A nanobody against Pucciniales mitochondrial zinc maintenance protein 1

The target was mitochondrial zinc maintenance protein 1 from Pucciniales, the rust fungi, possibly represented by just one domain. Every complex described here was a computer model, and every outcome a prediction drawn from those models rather than a measurement.

Target sequence: MTRSGILRHQAVKVYKQLIRLSDHYPDPSYNLAGKTRECFRSTMSRLEGIQDGTLREEELAKSISKAIFIRKEVEALIFLSRYRELKRRYGDTRHSPN

Starting nanobody: QVQLQESGGGLVQAGGSLRLSCAASGNISSIDFMGWYRQAPGKEREFVAGIQFGIPRYADSVKGRFTISRDNAKNTVYLQMNSLKPEDTAVYYCAARRGIFDPFYWGQGTQVTVSS

Predicted complex (target, then binder):
């Protein structure tokens, strides 16, 4: 597998992880899955237009890093939202954040 | 189409406190994030604190000193800054975002200056 092929595999993996997480996103009306698919499609189309193979690989690596950052943010929001809901249901009901 | 109006900046001695406010107006439905970033001269804008879905989060450098809160009825976010240090000197920008893939709206910024 070429370096370009390795990077494409990594990108697909991260975007699939984001799509799986979207079912748990705290705002169901935001359509995180749809936005994730469009971001991936748009990114791959932009990269296809880059003629310099080294630059294309650099831009793909940057896109992967951004996607990983977004995934980690989504994971944190899902975790904290679930923790807050569990505390509300089964914890001390006298304390709600303002 | 979202306007952000900051207030509460100023000059304060080290160890002192300030409270920043940011009111959002315009087309403000579906804003899930509100928070604060800051930029010192010659440095990049950096995250300070934010609330998303009612969940506060802080940069490590301000944990325990700063407290963020949001009044959803007023569409206003507050930053209580305690135990201020000269390193906190910066322009503080209010930020808002509809969702994680959307761009930020920015306020004009408010200067915070902490003297030794």
């Amino acid at each position: 597998m070429t370096r370009s092929g390795i990077l494409r595999h990594q990108a697909v993996k991260v975007y699939k992880q984001l799509i799986r997480l979207s079912d748990h996103y705290p705002d169901p009306s935001y359509n995180l899955a749809g936005k994730t698919r469009e971001c991936f499609r748009s990114t791959m189309s932009r990269l296809e237009g880059i003629q310099d193979g080294t630059l294309r690989e650099e831009e793909l690596a940057k896109s992967i890093s951004k996607a990983i950052f977004i995934r980690k943010e989504v994971e944190a929001l899902i975790f904290l939202s679930r923790y807050r809901e569990l505390k509300r249901r089964y914890g001390d009901t006298r304390h709600s954040p303002n | 189409q979202v306007q952000l109006q900051e207030s509460g900046g100023g000059l304060v001695q080290a160890g002192g406190s300030l409270r920043l406010s940011c009111a959002a107006s315009g087309n403000i439905s579906s804003i899930d994030f509100m928070g604060w970033y800051r930029q010192a001269p010659g440095k990049e804008r950096e995250f300070v604190a934010g609330i998303q879905f009612g969940i506060p989060r802080y940069a490590d450098s301000v944990k325990g000193r700063f407290t963020i809160s949001r009044d959803n009825a007023k569409n206003t976010v507050y930053l209580q800054m305690n135990s201020l240090k000269p390193e906190d000197t910066a322009v503080y920008y209010c930020a808002a975002r509809r969702g994680i893939f959307d761009p930020f709206y920015w306020g004009q910024g408010t200067q915070v200056t902490v003297s030794s």

The site on the target comprised a loop from Tyr25 to Tyr30, a helical patch including Leu32, Lys35, Thr36 and Cys39, and a helical stretch from Ile70 to Arg84. The nanobody met it through CDR2 and CDR3.

Each round was compared with the parent sequence, the best design up to that point. Replaced residues always belonged to the binder, and the residues they touched to the target. Numbering ran sequentially along each chain, without an antibody scheme.

Round 1. Phenylalanine went in place of Asp32 (CDR1), methionine in place of Phe53 (CDR2) and isoleucine in place of Phe101 (CDR3). Asp32 had grazed Tyr25, Phe53 had covered Tyr25, Pro26, Asp27 and Leu77, and Phe101 had nestled among Leu32, Lys35, Thr36, Cys39 and Ile70. The calculation strongly disfavored the set, and no reliable pose emerged. Removing both interface rings may have cost too much packing.

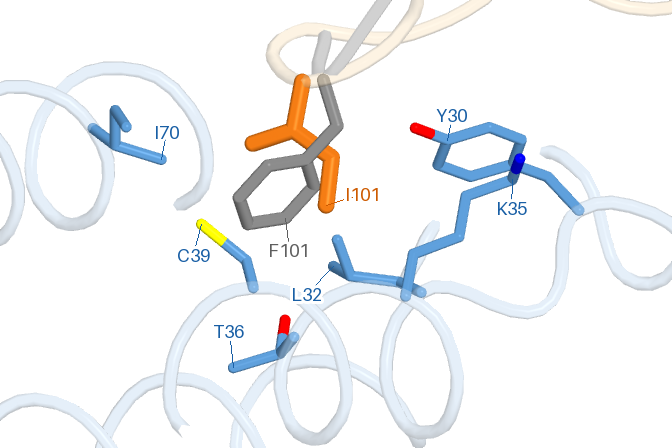
Isoleucine in place of Phe101 near target Leu32, Lys35, Cys39 and Ile70, with the old side chain gray, the new one orange and target residues blue. Only one of the repeated predictions is pictured each time, with dashes for its possible hydrogen bonds; the text goes by what most predictions agree on, which may be fewer bonds.

Round 2. CDR3 received leucine in place of Ile100, which had rested on Ile70, Glu73 and Val74, and tyrosine in place of Phe104, which had no lasting contact. The pair was predicted to impair binding. The pose was uncertain, leaving no structural explanation for such conservative replacements.

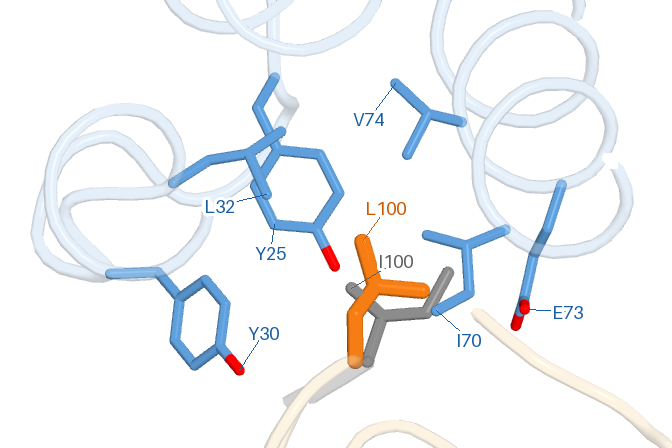
Leucine in place of Ile100 near target Ile70, Glu73 and Val74.

Round 3. Tyrosine was put in place of both Arg57 (CDR2) and Asp102 (CDR3). Arg57 had formed a salt bridge with Glu73 and leaned on Leu80, while Asp102 had hydrogen-bonded to Tyr30. Binding was predicted to suffer greatly. No dependable complex resulted, perhaps because neutral tyrosine could not pair with Glu73 as arginine had.

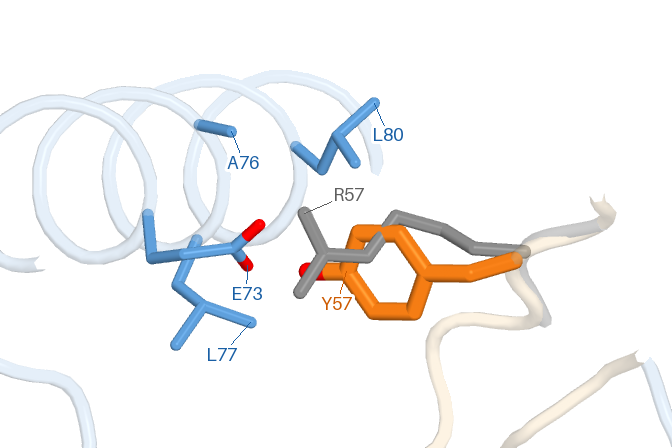
Tyrosine in place of Arg57, overlaid on the parent's pose, near target Glu73, Leu77 and Leu80.

Round 4. This variant had tyrosine in place of Phe53, beside Tyr25 and Pro26, and leucine in place of Arg57, the partner of Glu73. The calculation disfavored it. Its placement was unresolved, but it shared with round 3 the removal of the positive charge facing Glu73, a plausible cause.

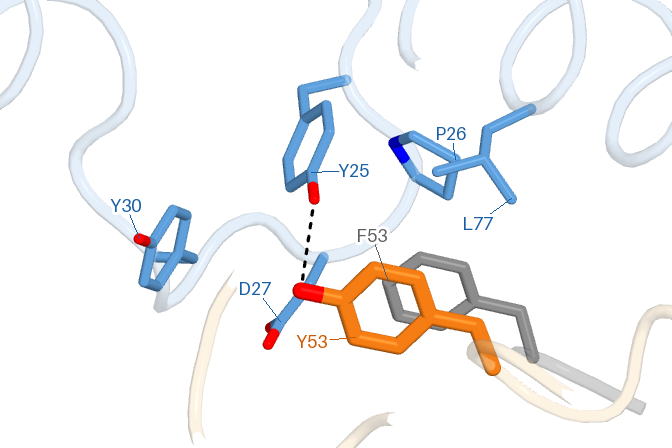
Tyrosine in place of Phe53 near target Tyr25, Pro26, Asp27 and Leu77.

Round 5. Histidine in place of Gln52, the CDR2 residue lying on Leu77, accompanied leucine in place of Ile100, which lay against Ile70, Glu73 and Val74. Together they were predicted to impair binding severely. The model settled on no pose, though a rigid, polar ring may have suited Leu77 poorly.

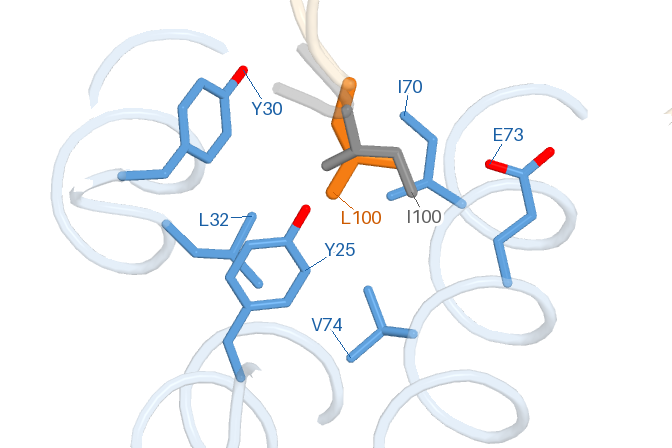
Leucine in place of Ile100 beside target Tyr25, Ile70, Glu73 and Val74.

Round 6. The replacements were tyrosine in place of Phe33 (CDR1), histidine in place of Gln52 and threonine in place of Pro56 (CDR2). Only Gln52, on Leu77, had held a steady contact. This combination was disfavored and gave no trustworthy pose. Histidine was again a suspect, although it was never tested alone. The starting design remained the parent sequence.

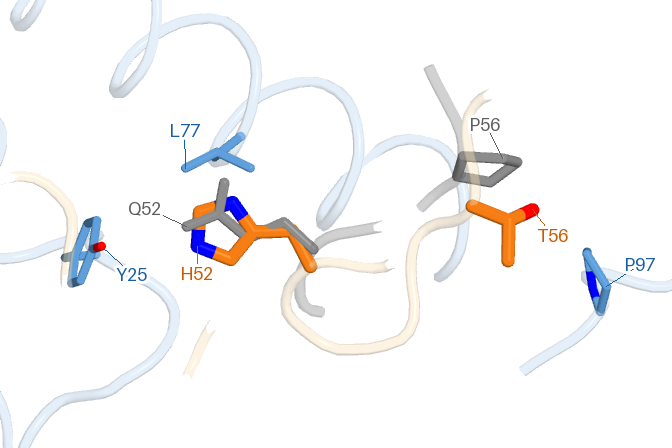
Histidine in place of Gln52 and threonine in place of Pro56, with target Tyr25, Leu77 and Pro97.

Round 7. Leucine went in place of Phe53, Ile55 and Ile100. These had packed, respectively, on the Tyr25 loop and Leu77, on Leu80 and Ser81, and on Ile70, Glu73 and Val74. The trio was predicted to improve binding and became the parent sequence. Leu53 kept the loop contacts but left Leu77, while Leu55 extended to Leu77 and Arg84. Leu100 traded Val74 for Tyr25, and its backbone hydrogen-bonded to Tyr30 as binder Phe101 and Asp102 lost their bonds there. Binder Arg97 gained a salt bridge with Glu73. Since Leu100 had also appeared in disfavored variants, the benefit probably depended on the accompanying CDR2 leucines.

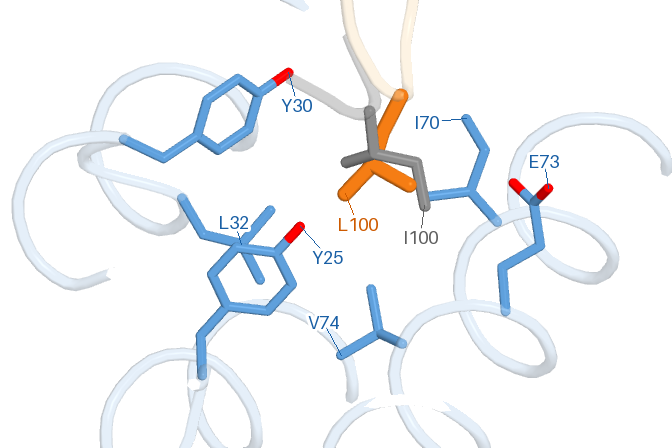
Leucine in place of Ile100 among target Tyr25, Tyr30, Ile70 and Glu73.

Round 8. Threonine in place of Pro56, whose backbone now hydrogen-bonded to the target's terminal Asn98, was paired with tyrosine in place of Phe104, which still lacked a steady partner. The calculation favored the pair, and both were carried forward. Thr56 hydrogen-bonded to Asn98, Tyr104 brushed Phe69, and binder Leu100 reached Val74. These small changes did not clearly explain the gain, and each replacement had earlier failed in other company.

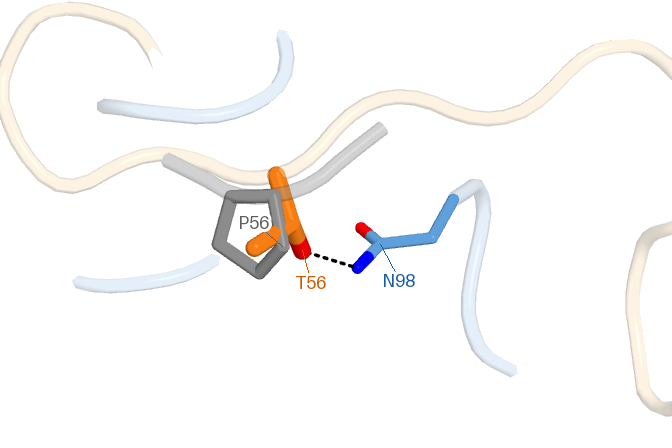
Threonine in place of Pro56 beside target Asn98.

Round 9. Lysine went in place of Arg97, a CDR3 partner of Glu73, and histidine in place of Phe101, in the patch around Leu32 and Cys39. A large loss of binding was predicted. Lys97 made no persistent contact, and His101 hydrogen-bonded to Thr36 but lost Leu32. The new bond apparently could not repay the missing salt bridge and nonpolar packing.

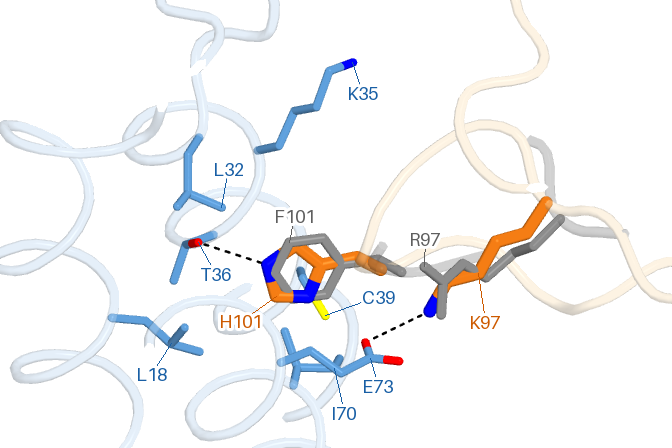
Histidine in place of Phe101 and lysine in place of Arg97, with target Leu32, Thr36, Cys39 and Glu73.

Round 10. The variant carried asparagine in place of Leu53, on the Tyr25 loop, and aspartate in place of Leu100, amid Tyr25, Tyr30, Ile70, Glu73 and Val74. It was heavily disfavored, with no credible pose. Burying polar groups was probably costly, particularly a carboxylate near Glu73.

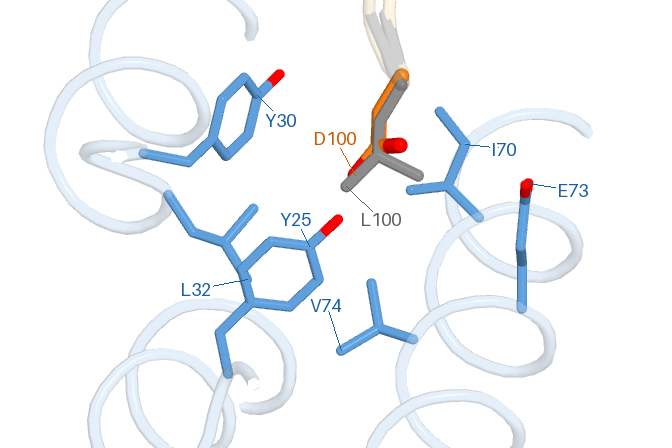
Aspartate in place of Leu100, overlaid on the parent's pose, near target Tyr25, Ile70, Glu73 and Val74.

Round 11. Isoleucine in place of Leu53, which covered Tyr25, Pro26 and Asp27, came with histidine in place of Thr56, the partner of Asn98. Predicted binding was essentially unchanged, and the parent sequence was kept. Ile53 exchanged Asp27 for Leu77, while His56 only skimmed Leu80 and Asn98. Either branched hydrocarbon seemed acceptable at 53, and the Asn98 hydrogen bond looked dispensable.

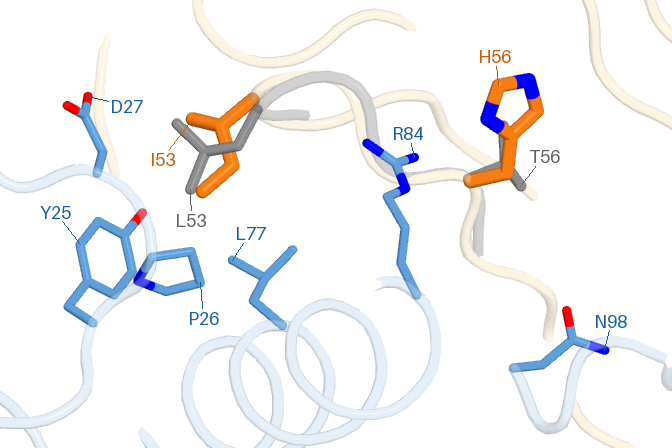
Isoleucine in place of Leu53 and histidine in place of Thr56, with target Tyr25, Pro26, Leu77 and Asn98.

Round 12. Serine was placed in CDR2 instead of Leu53, on the Tyr25 loop, and lysine in place of Gly54, whose backbone bonded to Arg84. These were predicted to impair binding sharply. Ser53 retained only a glancing contact with Tyr25, and binder Leu100 lost Val74. Lys54 preserved the backbone bond, so lost packing seemed a likely cause, though a positive charge near Arg84 may have contributed.

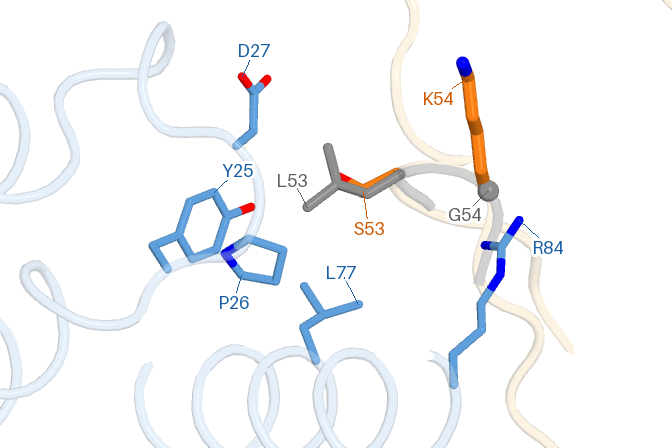
Serine in place of Leu53 and lysine in place of Gly54, with target Tyr25, Pro26, Asp27 and Arg84.

Round 13. Glutamine in place of Leu53, on the same loop, joined histidine in place of Leu55, which spanned Leu77, Leu80, Ser81 and Arg84. The calculation came out firmly against them. No pose was secure, but polar side chains presumably matched these largely nonpolar surfaces badly.

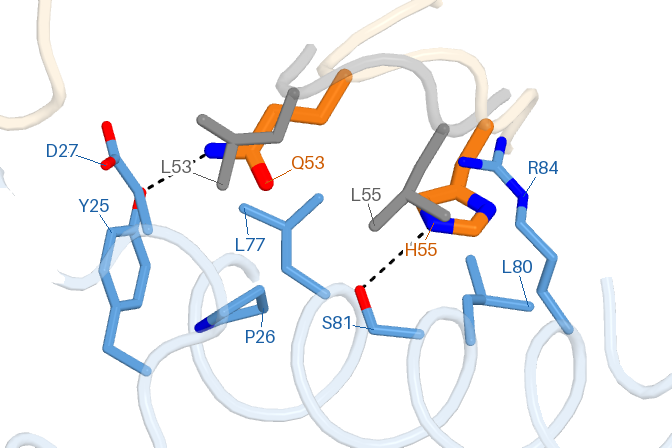
Glutamine in place of Leu53 and histidine in place of Leu55, with target Tyr25, Pro26, Leu77 and Leu80.

Round 14. Leucine went in place of Gln52, on Leu77, and asparagine in place of Gly99, a CDR3 residue just reaching Tyr30. Much weaker binding was predicted, and the complex was ill defined. The loop may have needed glycine's flexibility, or leucine may have had the wrong shape.

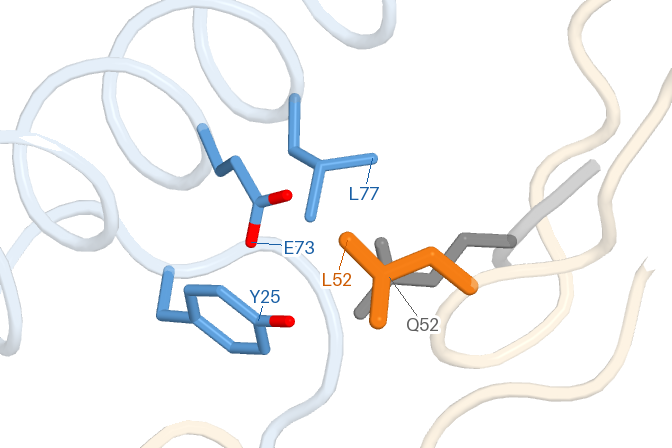
Leucine in place of Gln52 near target Tyr25, Glu73 and Leu77.

Round 15. The replacements were isoleucine in place of Gln52, on Leu77, and phenylalanine in place of Leu100, between the target's loop and Ile70, Glu73 and Val74. They were predicted to improve binding and entered the parent sequence. The pose shifted. Ile52 stayed on Leu77, which Phe100 and binder Leu53 now also reached, while Phe100 gave up Tyr30. Binder Leu53 left Pro26, Leu55 left Ser81 and Arg84, and Asp32 approached the like-charged target Asp27. A fuller hydrophobic cluster around Leu77 probably outweighed these costs, though neither replacement could be credited alone.

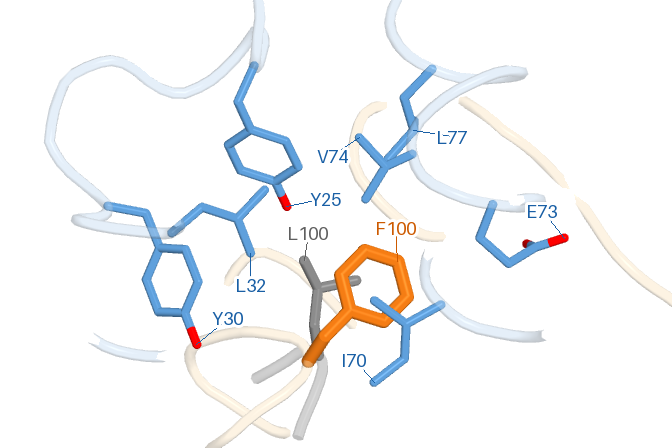
Phenylalanine in place of Leu100 among target Tyr25, Ile70, Glu73, Val74 and Leu77.

Round 16. Phenylalanine in place of Asp32 was combined with tyrosine in place of Arg98 (CDR3). Asp32 had hydrogen-bonded to Tyr25 beside Asp27. Arg98 had formed a salt bridge with Asp27, hydrogen-bonded to Ser29 and rested on Tyr30. The pair was strongly disfavored. Phe32 reached Leu77, but Tyr98 scarcely met Tyr30. Dismantling the polar network on the loop apparently cost more than relieving the charge repulsion returned.

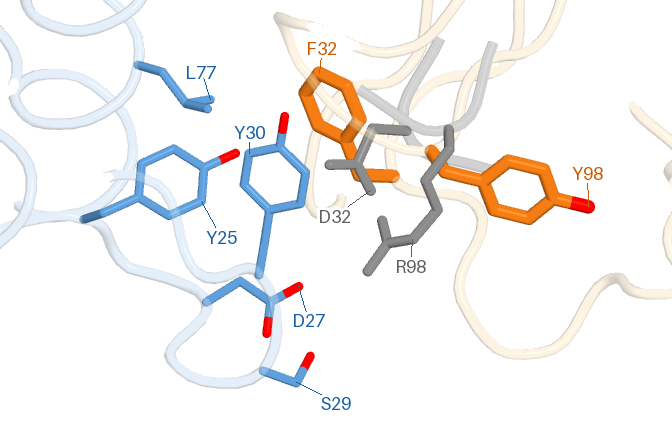
Phenylalanine in place of Asp32 and tyrosine in place of Arg98, with target Tyr25, Asp27, Ser29 and Tyr30.

Round 17. Methionine went in place of Phe100, which stretched from Tyr25 to Leu77, and glutamate in place of Asp102, which now hydrogen-bonded to Tyr30 and formed a salt bridge with Lys35. This was predicted to impair binding substantially. Met100 lost Leu77, as did binder Leu53, and Glu102 held no stable contact. Ring bulk and the shorter acid's geometry may both have mattered.

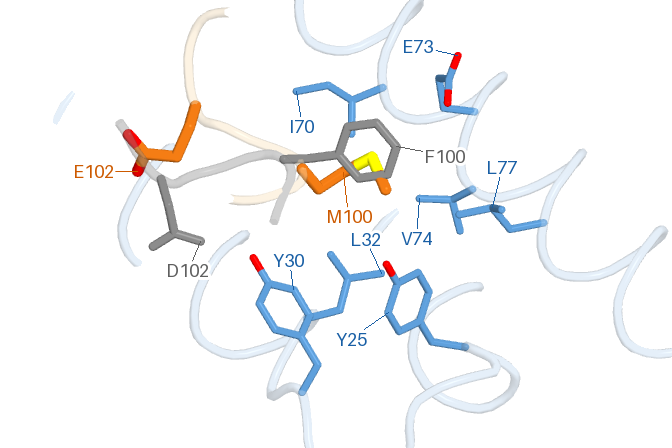
Methionine in place of Phe100 and glutamate in place of Asp102, with target Tyr25, Tyr30, Ile70 and Leu77.

The round 15 design was the best overall, with a confidently modeled interface and far better predicted binding than the start. It carried the new residues Ile52, Leu53, Leu55, Thr56, Phe100 and Tyr104.

Final nanobody: QVQLQESGGGLVQAGGSLRLSCAASGNISSIDFMGWYRQAPGKEREFVAGIILGLTRYADSVKGRFTISRDNAKNTVYLQMNSLKPEDTAVYYCAARRGFFDPYYWGQGTQVTVSS

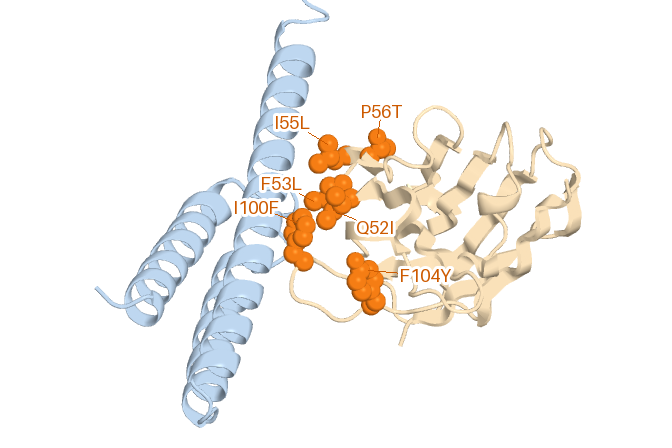
The final complex, with the target pale blue, the binder pale orange and side chains differing from the start as orange spheres.

For this target, the predictions favored a hydrophobic center with matched charges around it. Branched hydrocarbons at binder positions 52, 53 and 55 covered target Leu77, with 53 also meeting Tyr25 and 55 meeting Leu80. Phenylalanine at 100 linked target Tyr25 to Ile70, Val74 and Leu77, and phenylalanine at 101 occupied the patch of Leu32, Cys39 and Ile70. At the rim, the preferred binder kept Arg57 opposite target Glu73, Arg98 opposite Asp27 and Ser29, and Asp102 opposite Tyr30 and Lys35.

Because replacements always came in groups, these preferences remained inferences. The predictions argued against polar side chains at 53, 55, 100 and 101, histidine at 52, and removing the arginines. Even charge-preserving swaps, lysine at 97 and glutamate at 102, lost their contacts in the models and looked best avoided.